Nanobody design against a putative monooxygenase from Roseisalinus antarcticus

The starting design was a 119-residue nanobody (VHH) that set all three CDRs against strands and neighbouring loops of its target, a putative monooxygenase from Roseisalinus antarctic­us. All structures and binding outcomes here were estimated by computation, and none was measured.

Target sequence: MEQPVEQRLVAKITAVPGKEAELGQMLTRLVTDTRSEEGCLRYDLYQDPDDAGTWIFVENWASYEIWQKHVNGPGFQAFKKAIVGIAATGPYKFDDFA

Starting design: QVQLVESGGGLVQAGGSLRLSCAASGSVSVFISMGWYRQAPGKQRELVATIESGGRTNYADSVKGRFTISRDNAKNTVYLQMNSLKPEDTAVYYCRHVGIYDGRLRGYWGQGTQVTVSS

Numbering is sequential along each chain and follows no antibody scheme. In CDR1, F31 rested on target F97, and I32 on target V10 and I56. In CDR2, E52 formed a salt bridge with target K12, hydrogen-bonded to target Y92 and lay against target F94, while S53 met target F97 and R56 met target Y92. In CDR3, R96 paired with target D50, and V98, I100 and L105 together covered target Y46, P49, I56 and V58. Each step made one mutation in the reference, meaning the best design up to that point.

Step 1. The predicted effect of S33G on binding was negative. Binder S33, in CDR1, had no consistent contact with the target, yet the glycine variant could not be placed with confidence. Contacts did not explain the loss, though glycine may have made the backbone too flexible.

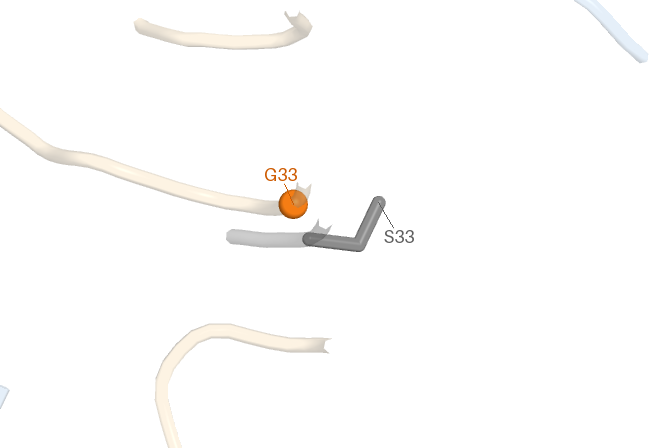
S33G, with no target residue near enough to draw; close-ups show the old side chain in gray, the new one in orange and target residues in blue. Throughout, dashed lines are the polar contacts of just the one model drawn; the description keeps to bonds found in a majority of the models.

Step 2. R56N went down as probably a neutral change in predicted binding. The CDR2 arginine had leaned on target Y92, whereas asparagine only grazed target F94, and binder V30 picked up contact with target V58. The arginine's contact appeared dispensable, and the reference stayed as it was.

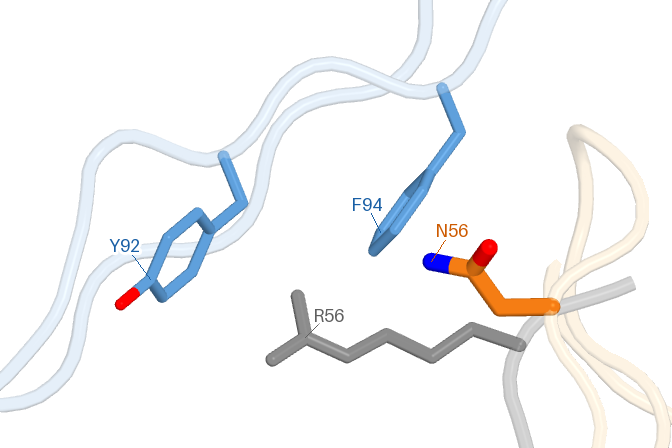
R56N beside target Y92 and F94.

Step 3. With I100L swapped in, the nanobody was predicted to bind much like the reference. Leucine sat against target Y46 and V58 as isoleucine had, and binder V30 again met target V58. This patch seemed to accept either shape of a similarly sized hydrophobic side chain. Isoleucine was retained.

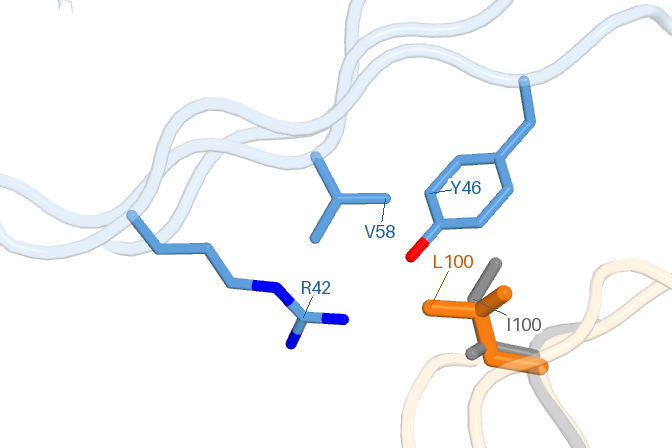
I100L with target R42, Y46 and V58.

Step 4. The computed verdict on R96T was strongly detrimental. Binder R96, at the base of CDR3, had formed a salt bridge with target D50, and the variant had no reliable binding pose. Threonine is short and uncharged, so loss of that pairing was the likely cause.

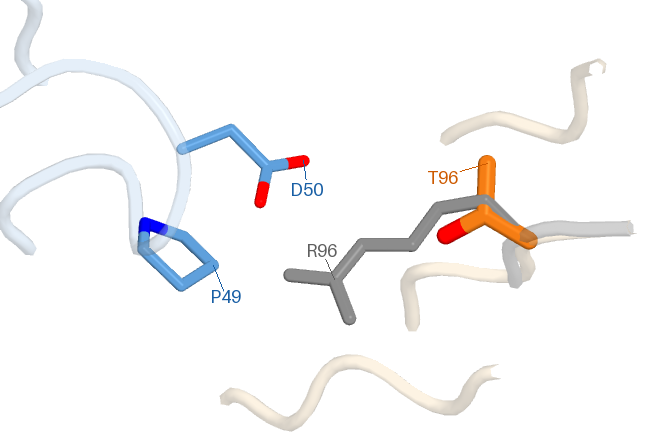
R96T laid onto the reference pose, with target P49 and D50.

Step 5. Introduced into the reference, R56H produced no net change in modelled binding. Histidine lay against target F94, where arginine had lain against target Y92. Trading one aromatic neighbour for another apparently made little difference, and the mutation was not kept.

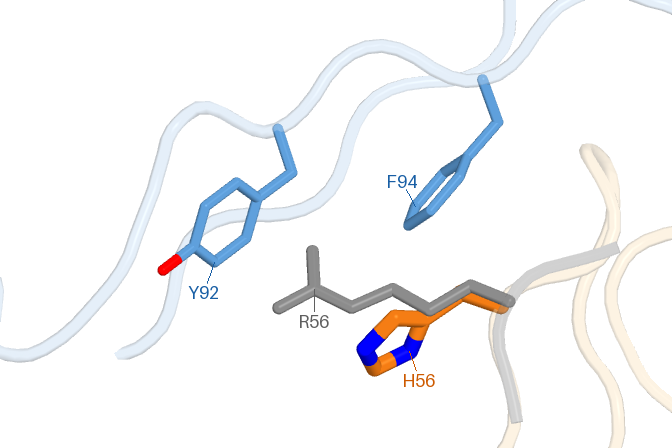
R56H near target Y92 and F94.

Step 6. R56L seemed inconsequential for predicted binding. Leucine gave up the contact with target Y92 and found no lasting replacement, while binder V30 settled on target V58. Together with the asparagine and histidine variants, this suggested that the starting design needed no positive charge at position 56. The reference was unchanged.

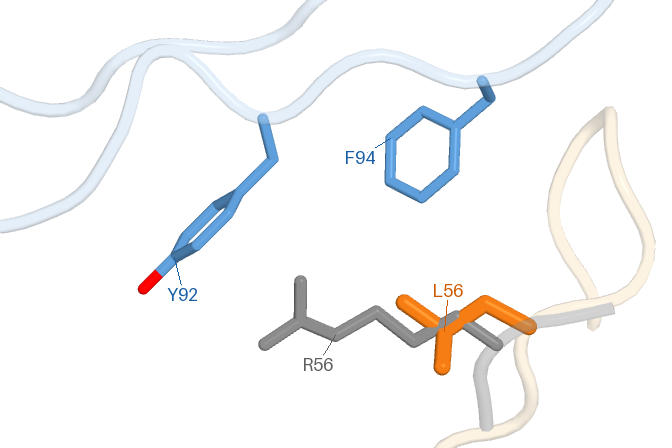
R56L alongside target Y92 and F94.

Step 7. S29L had a negative effect on predicted binding. Binder S29, in CDR1, had only brushed target A98, and with leucine the placement of the nanobody became uncertain. So faint a contact offered no clear explanation, although the loop may have suited a small polar residue better.

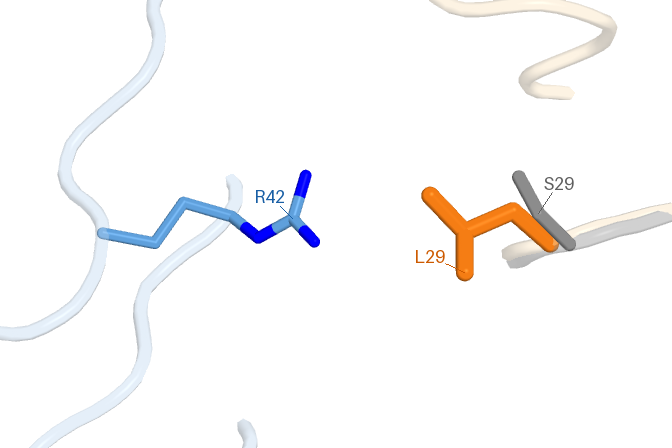
S29L with target R42.

Step 8. G103R was marked as probably a better binder in the predictions. The CDR3 glycine had hardly reached target Y46. Arginine formed a salt bridge with target D44 and a backbone hydrogen bond with target Y46, and lay against target R42 despite their like charges. Elsewhere, binder Y37 gained a hydrogen bond to target D50, and binder S53 met and hydrogen-bonded to target D95. The added contacts plausibly outweighed the repulsion, and G103R entered the reference.

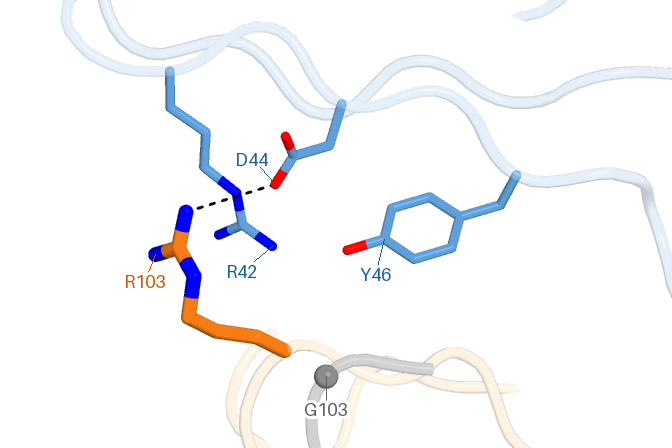
G103R among target R42, D44 and Y46.

Step 9. Swapping in V98L gave a stronger predicted binder. Valine had rested on target P49, and the longer leucine rested on target D48. Binder R96 added a salt bridge to target D48 and packed against target D50, and binder L105 regained contact with target I56. The contacts of binder Y37 with target D50 and binder S53 with target D95 were lost. A better fit of CDR3 against the acidic loop probably more than compensated, and V98L was carried forward.

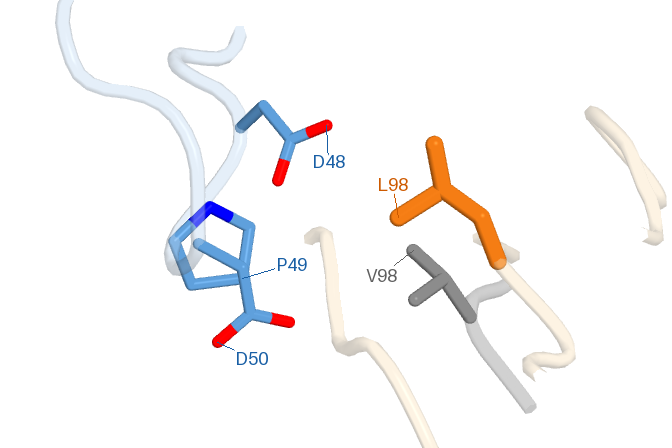
V98L beside target D48, P49 and D50.

Step 10. For V30I, the computed verdict was strongly beneficial. The CDR1 valine had only skimmed target V10 and V58, while isoleucine packed against target V58 and F97. Binder S53 also recovered its hydrogen bond and packing with target D95. The extra carbon probably filled hydrophobic space that valine could not quite span. The reference now carried V30I/V98L/G103R.

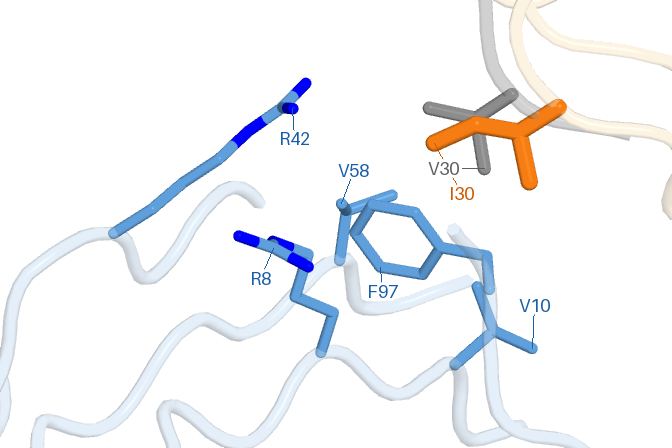
V30I with target R8, V10, R42, V58 and F97.

Step 11. Introduced into this reference, R96Q produced a large loss in predicted binding. Arginine had formed salt bridges with target D48 and D50, whereas glutamine managed only a hydrogen bond to target D50. A neutral polar group apparently could not replace a positive charge beside these aspartates, and R96 stayed.

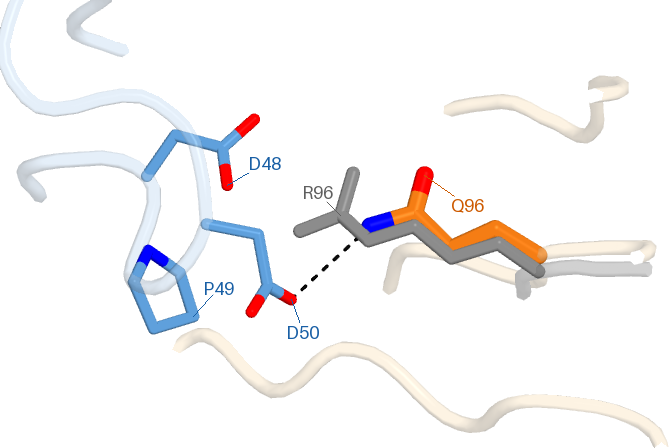
R96Q near target D48, P49 and D50.

Step 12. E52D appeared unfavorable to modelled binding. Aspartate still touched target F94 but lost the salt bridge to target K12, along with the hydrogen bond and packing at target Y92. Since the charge was unchanged, the shorter reach was the likely problem. Glutamate was retained.

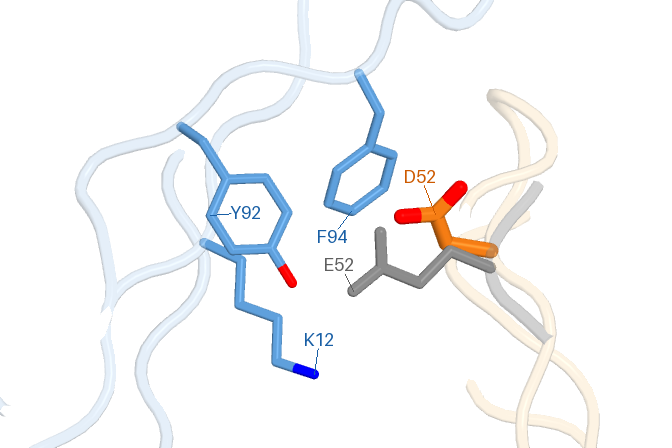
E52D with target K12, Y92 and F94.

Step 13. The expected effect of R104Y on binding was strongly negative. Binder R104 had made only glancing contact with target Y46, yet no dependable complex emerged for the tyrosine variant. Direct contacts did not account for this. The mutation may have disturbed the shape of CDR3 or removed a useful charge near an acidic surface.

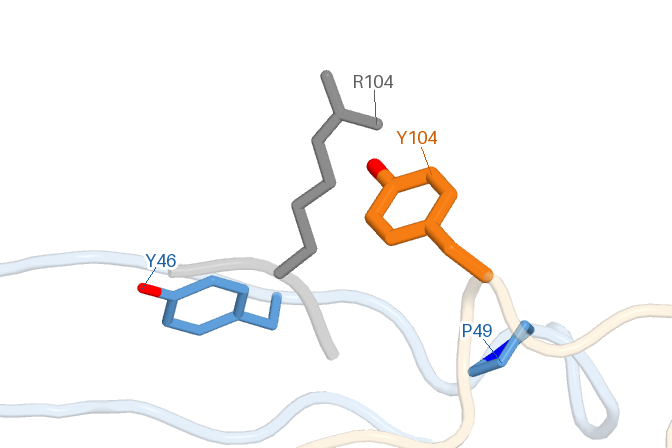
R104Y overlaid on the reference pose, with target Y46 and P49.

Step 14. R96E was noted as probably a far worse binder by computation. Arginine had paired with target D48 and D50, and the glutamate variant could not be positioned reliably. A negative charge would be expected to repel those aspartates. Like threonine and glutamine, glutamate also lacked the positive charge that this site seemed to need.

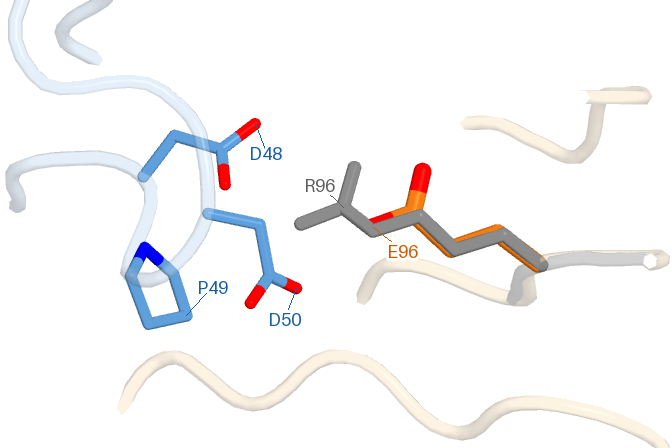
R96E laid onto the reference pose, with target D48, P49 and D50.

Step 15. With S53R swapped in, the nanobody ended up a weaker predicted binder. Serine had hydrogen-bonded to and rested on target D95. Arginine instead lay against target F94 and F97 and formed a salt bridge with target D96, while binder I100 lost contact with target V58. The larger side chain may have shifted the interface at a cost its new contacts did not repay, and it was not kept.

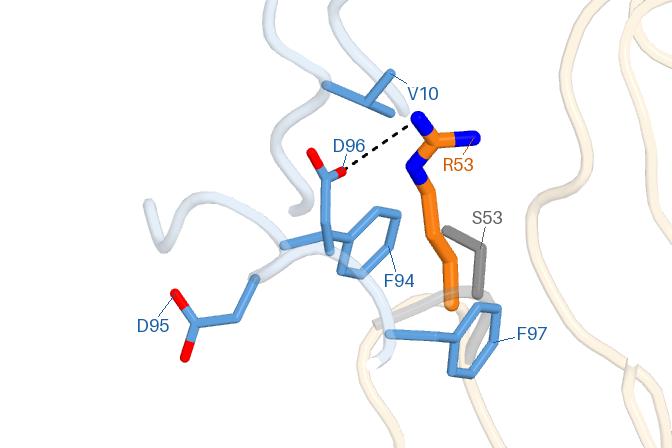
S53R among target V10, F94, D95, D96 and F97.

Step 16. The R56F variant was judged strongly detrimental to predicted binding. Phenylalanine held no stable contact where arginine had met target Y92, and binder E52 also lost its hydrogen bond and packing with that tyrosine. Asparagine, histidine and leucine had been tolerated here, though in an earlier reference. The damage therefore probably came from the bulky ring unsettling E52, more than from the absence of arginine.

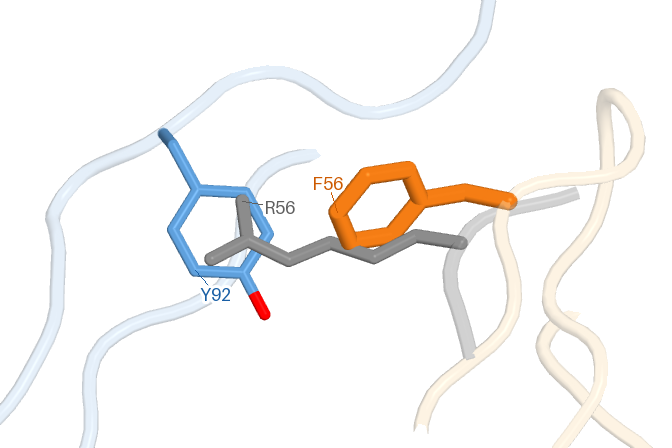
R56F beside target Y92.

Step 17. Placed in the reference, E52L produced a large loss in computed binding. Leucine kept contact with target F94 but none with target K12 or Y92, and binder I100 came away from target V58. As with aspartate, touching target F94 was apparently not enough without a carboxylate that reached the lysine and tyrosine.

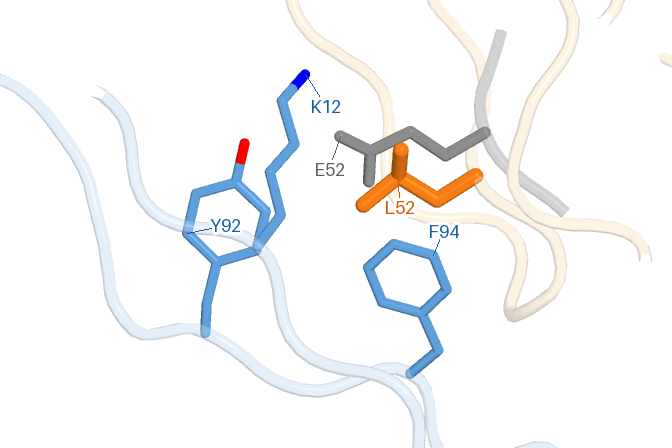
E52L near target K12, Y92 and F94.

Step 18. I100R seemed highly unfavorable to predicted binding. Isoleucine had covered target Y46 and V58, and the arginine variant yielded no trustworthy pose. Given that leucine had been tolerated earlier, a long, charged side chain was probably a poor match for this hydrophobic patch.

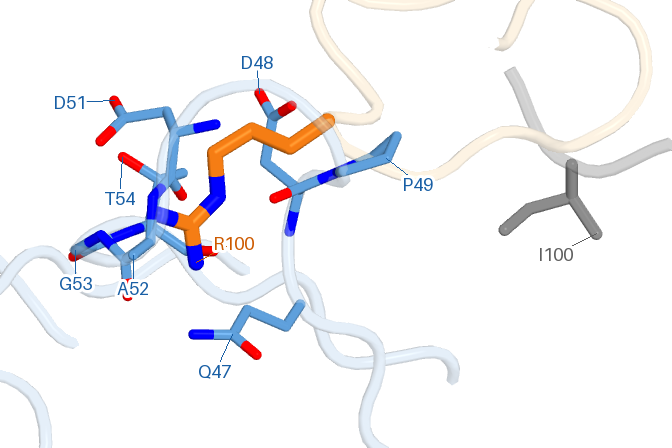
I100R overlaid on the reference pose, with target Q47 through T54.

The best design was V30I/V98L/G103R, which was predicted to bind far better than the starting design and had a confidently modelled interface.

Final design: QVQLVESGGGLVQAGGSLRLSCAASGSVSIFISMGWYRQAPGKQRELVATIESGGRTNYADSVKGRFTISRDNAKNTVYLQMNSLKPEDTAVYYCRHLGIYDRRLRGYWGQGTQVTVSS

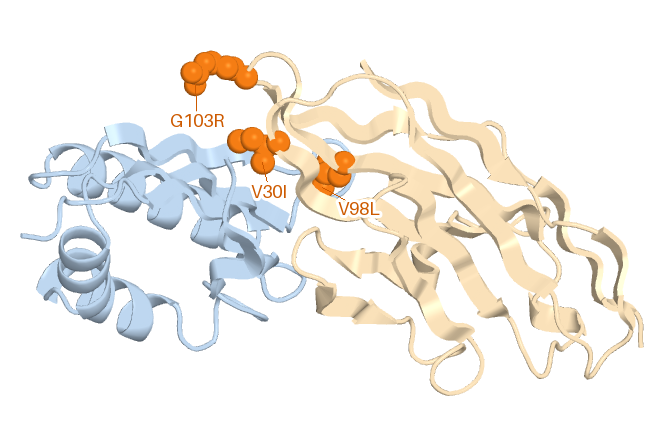
The whole final complex, with the target in pale blue, the binder in pale orange and the side chains of V30I/V98L/G103R as orange spheres.

Against this target, the predictions favored charged anchors with enough reach. Binder position 96 needed arginine opposite target D48 and D50, and every neutral or acidic replacement tried was far worse. Binder position 52 needed glutamate to span the distance to target K12 and Y92, which neither aspartate nor leucine did.

The predictions also favored well-fitted aliphatic side chains: isoleucine at binder position 30 against target V58 and F97, leucine at 98 against target D48, and isoleucine or leucine at 100 against target Y46 and V58. Binder I32 and L105 added hydrophobic contact, and framework W109 hydrogen-bonded to target D50, but none of these was varied. Serine was preferred to arginine at binder position 53, beside target D95. Arginine was preferred to glycine at 103, although the final model kept only its closeness to target R42 and not its salt bridge to target D44, leaving the reason uncertain.

The mutations to avoid, by these predictions, were those that shortened or neutralized an anchor, or that put arginine at binder position 100 or phenylalanine at the otherwise tolerant position 56. Binder S29, S33 and R104 were also better left in place than given the replacements tried, so having little contact with the target did not make a residue safe to change.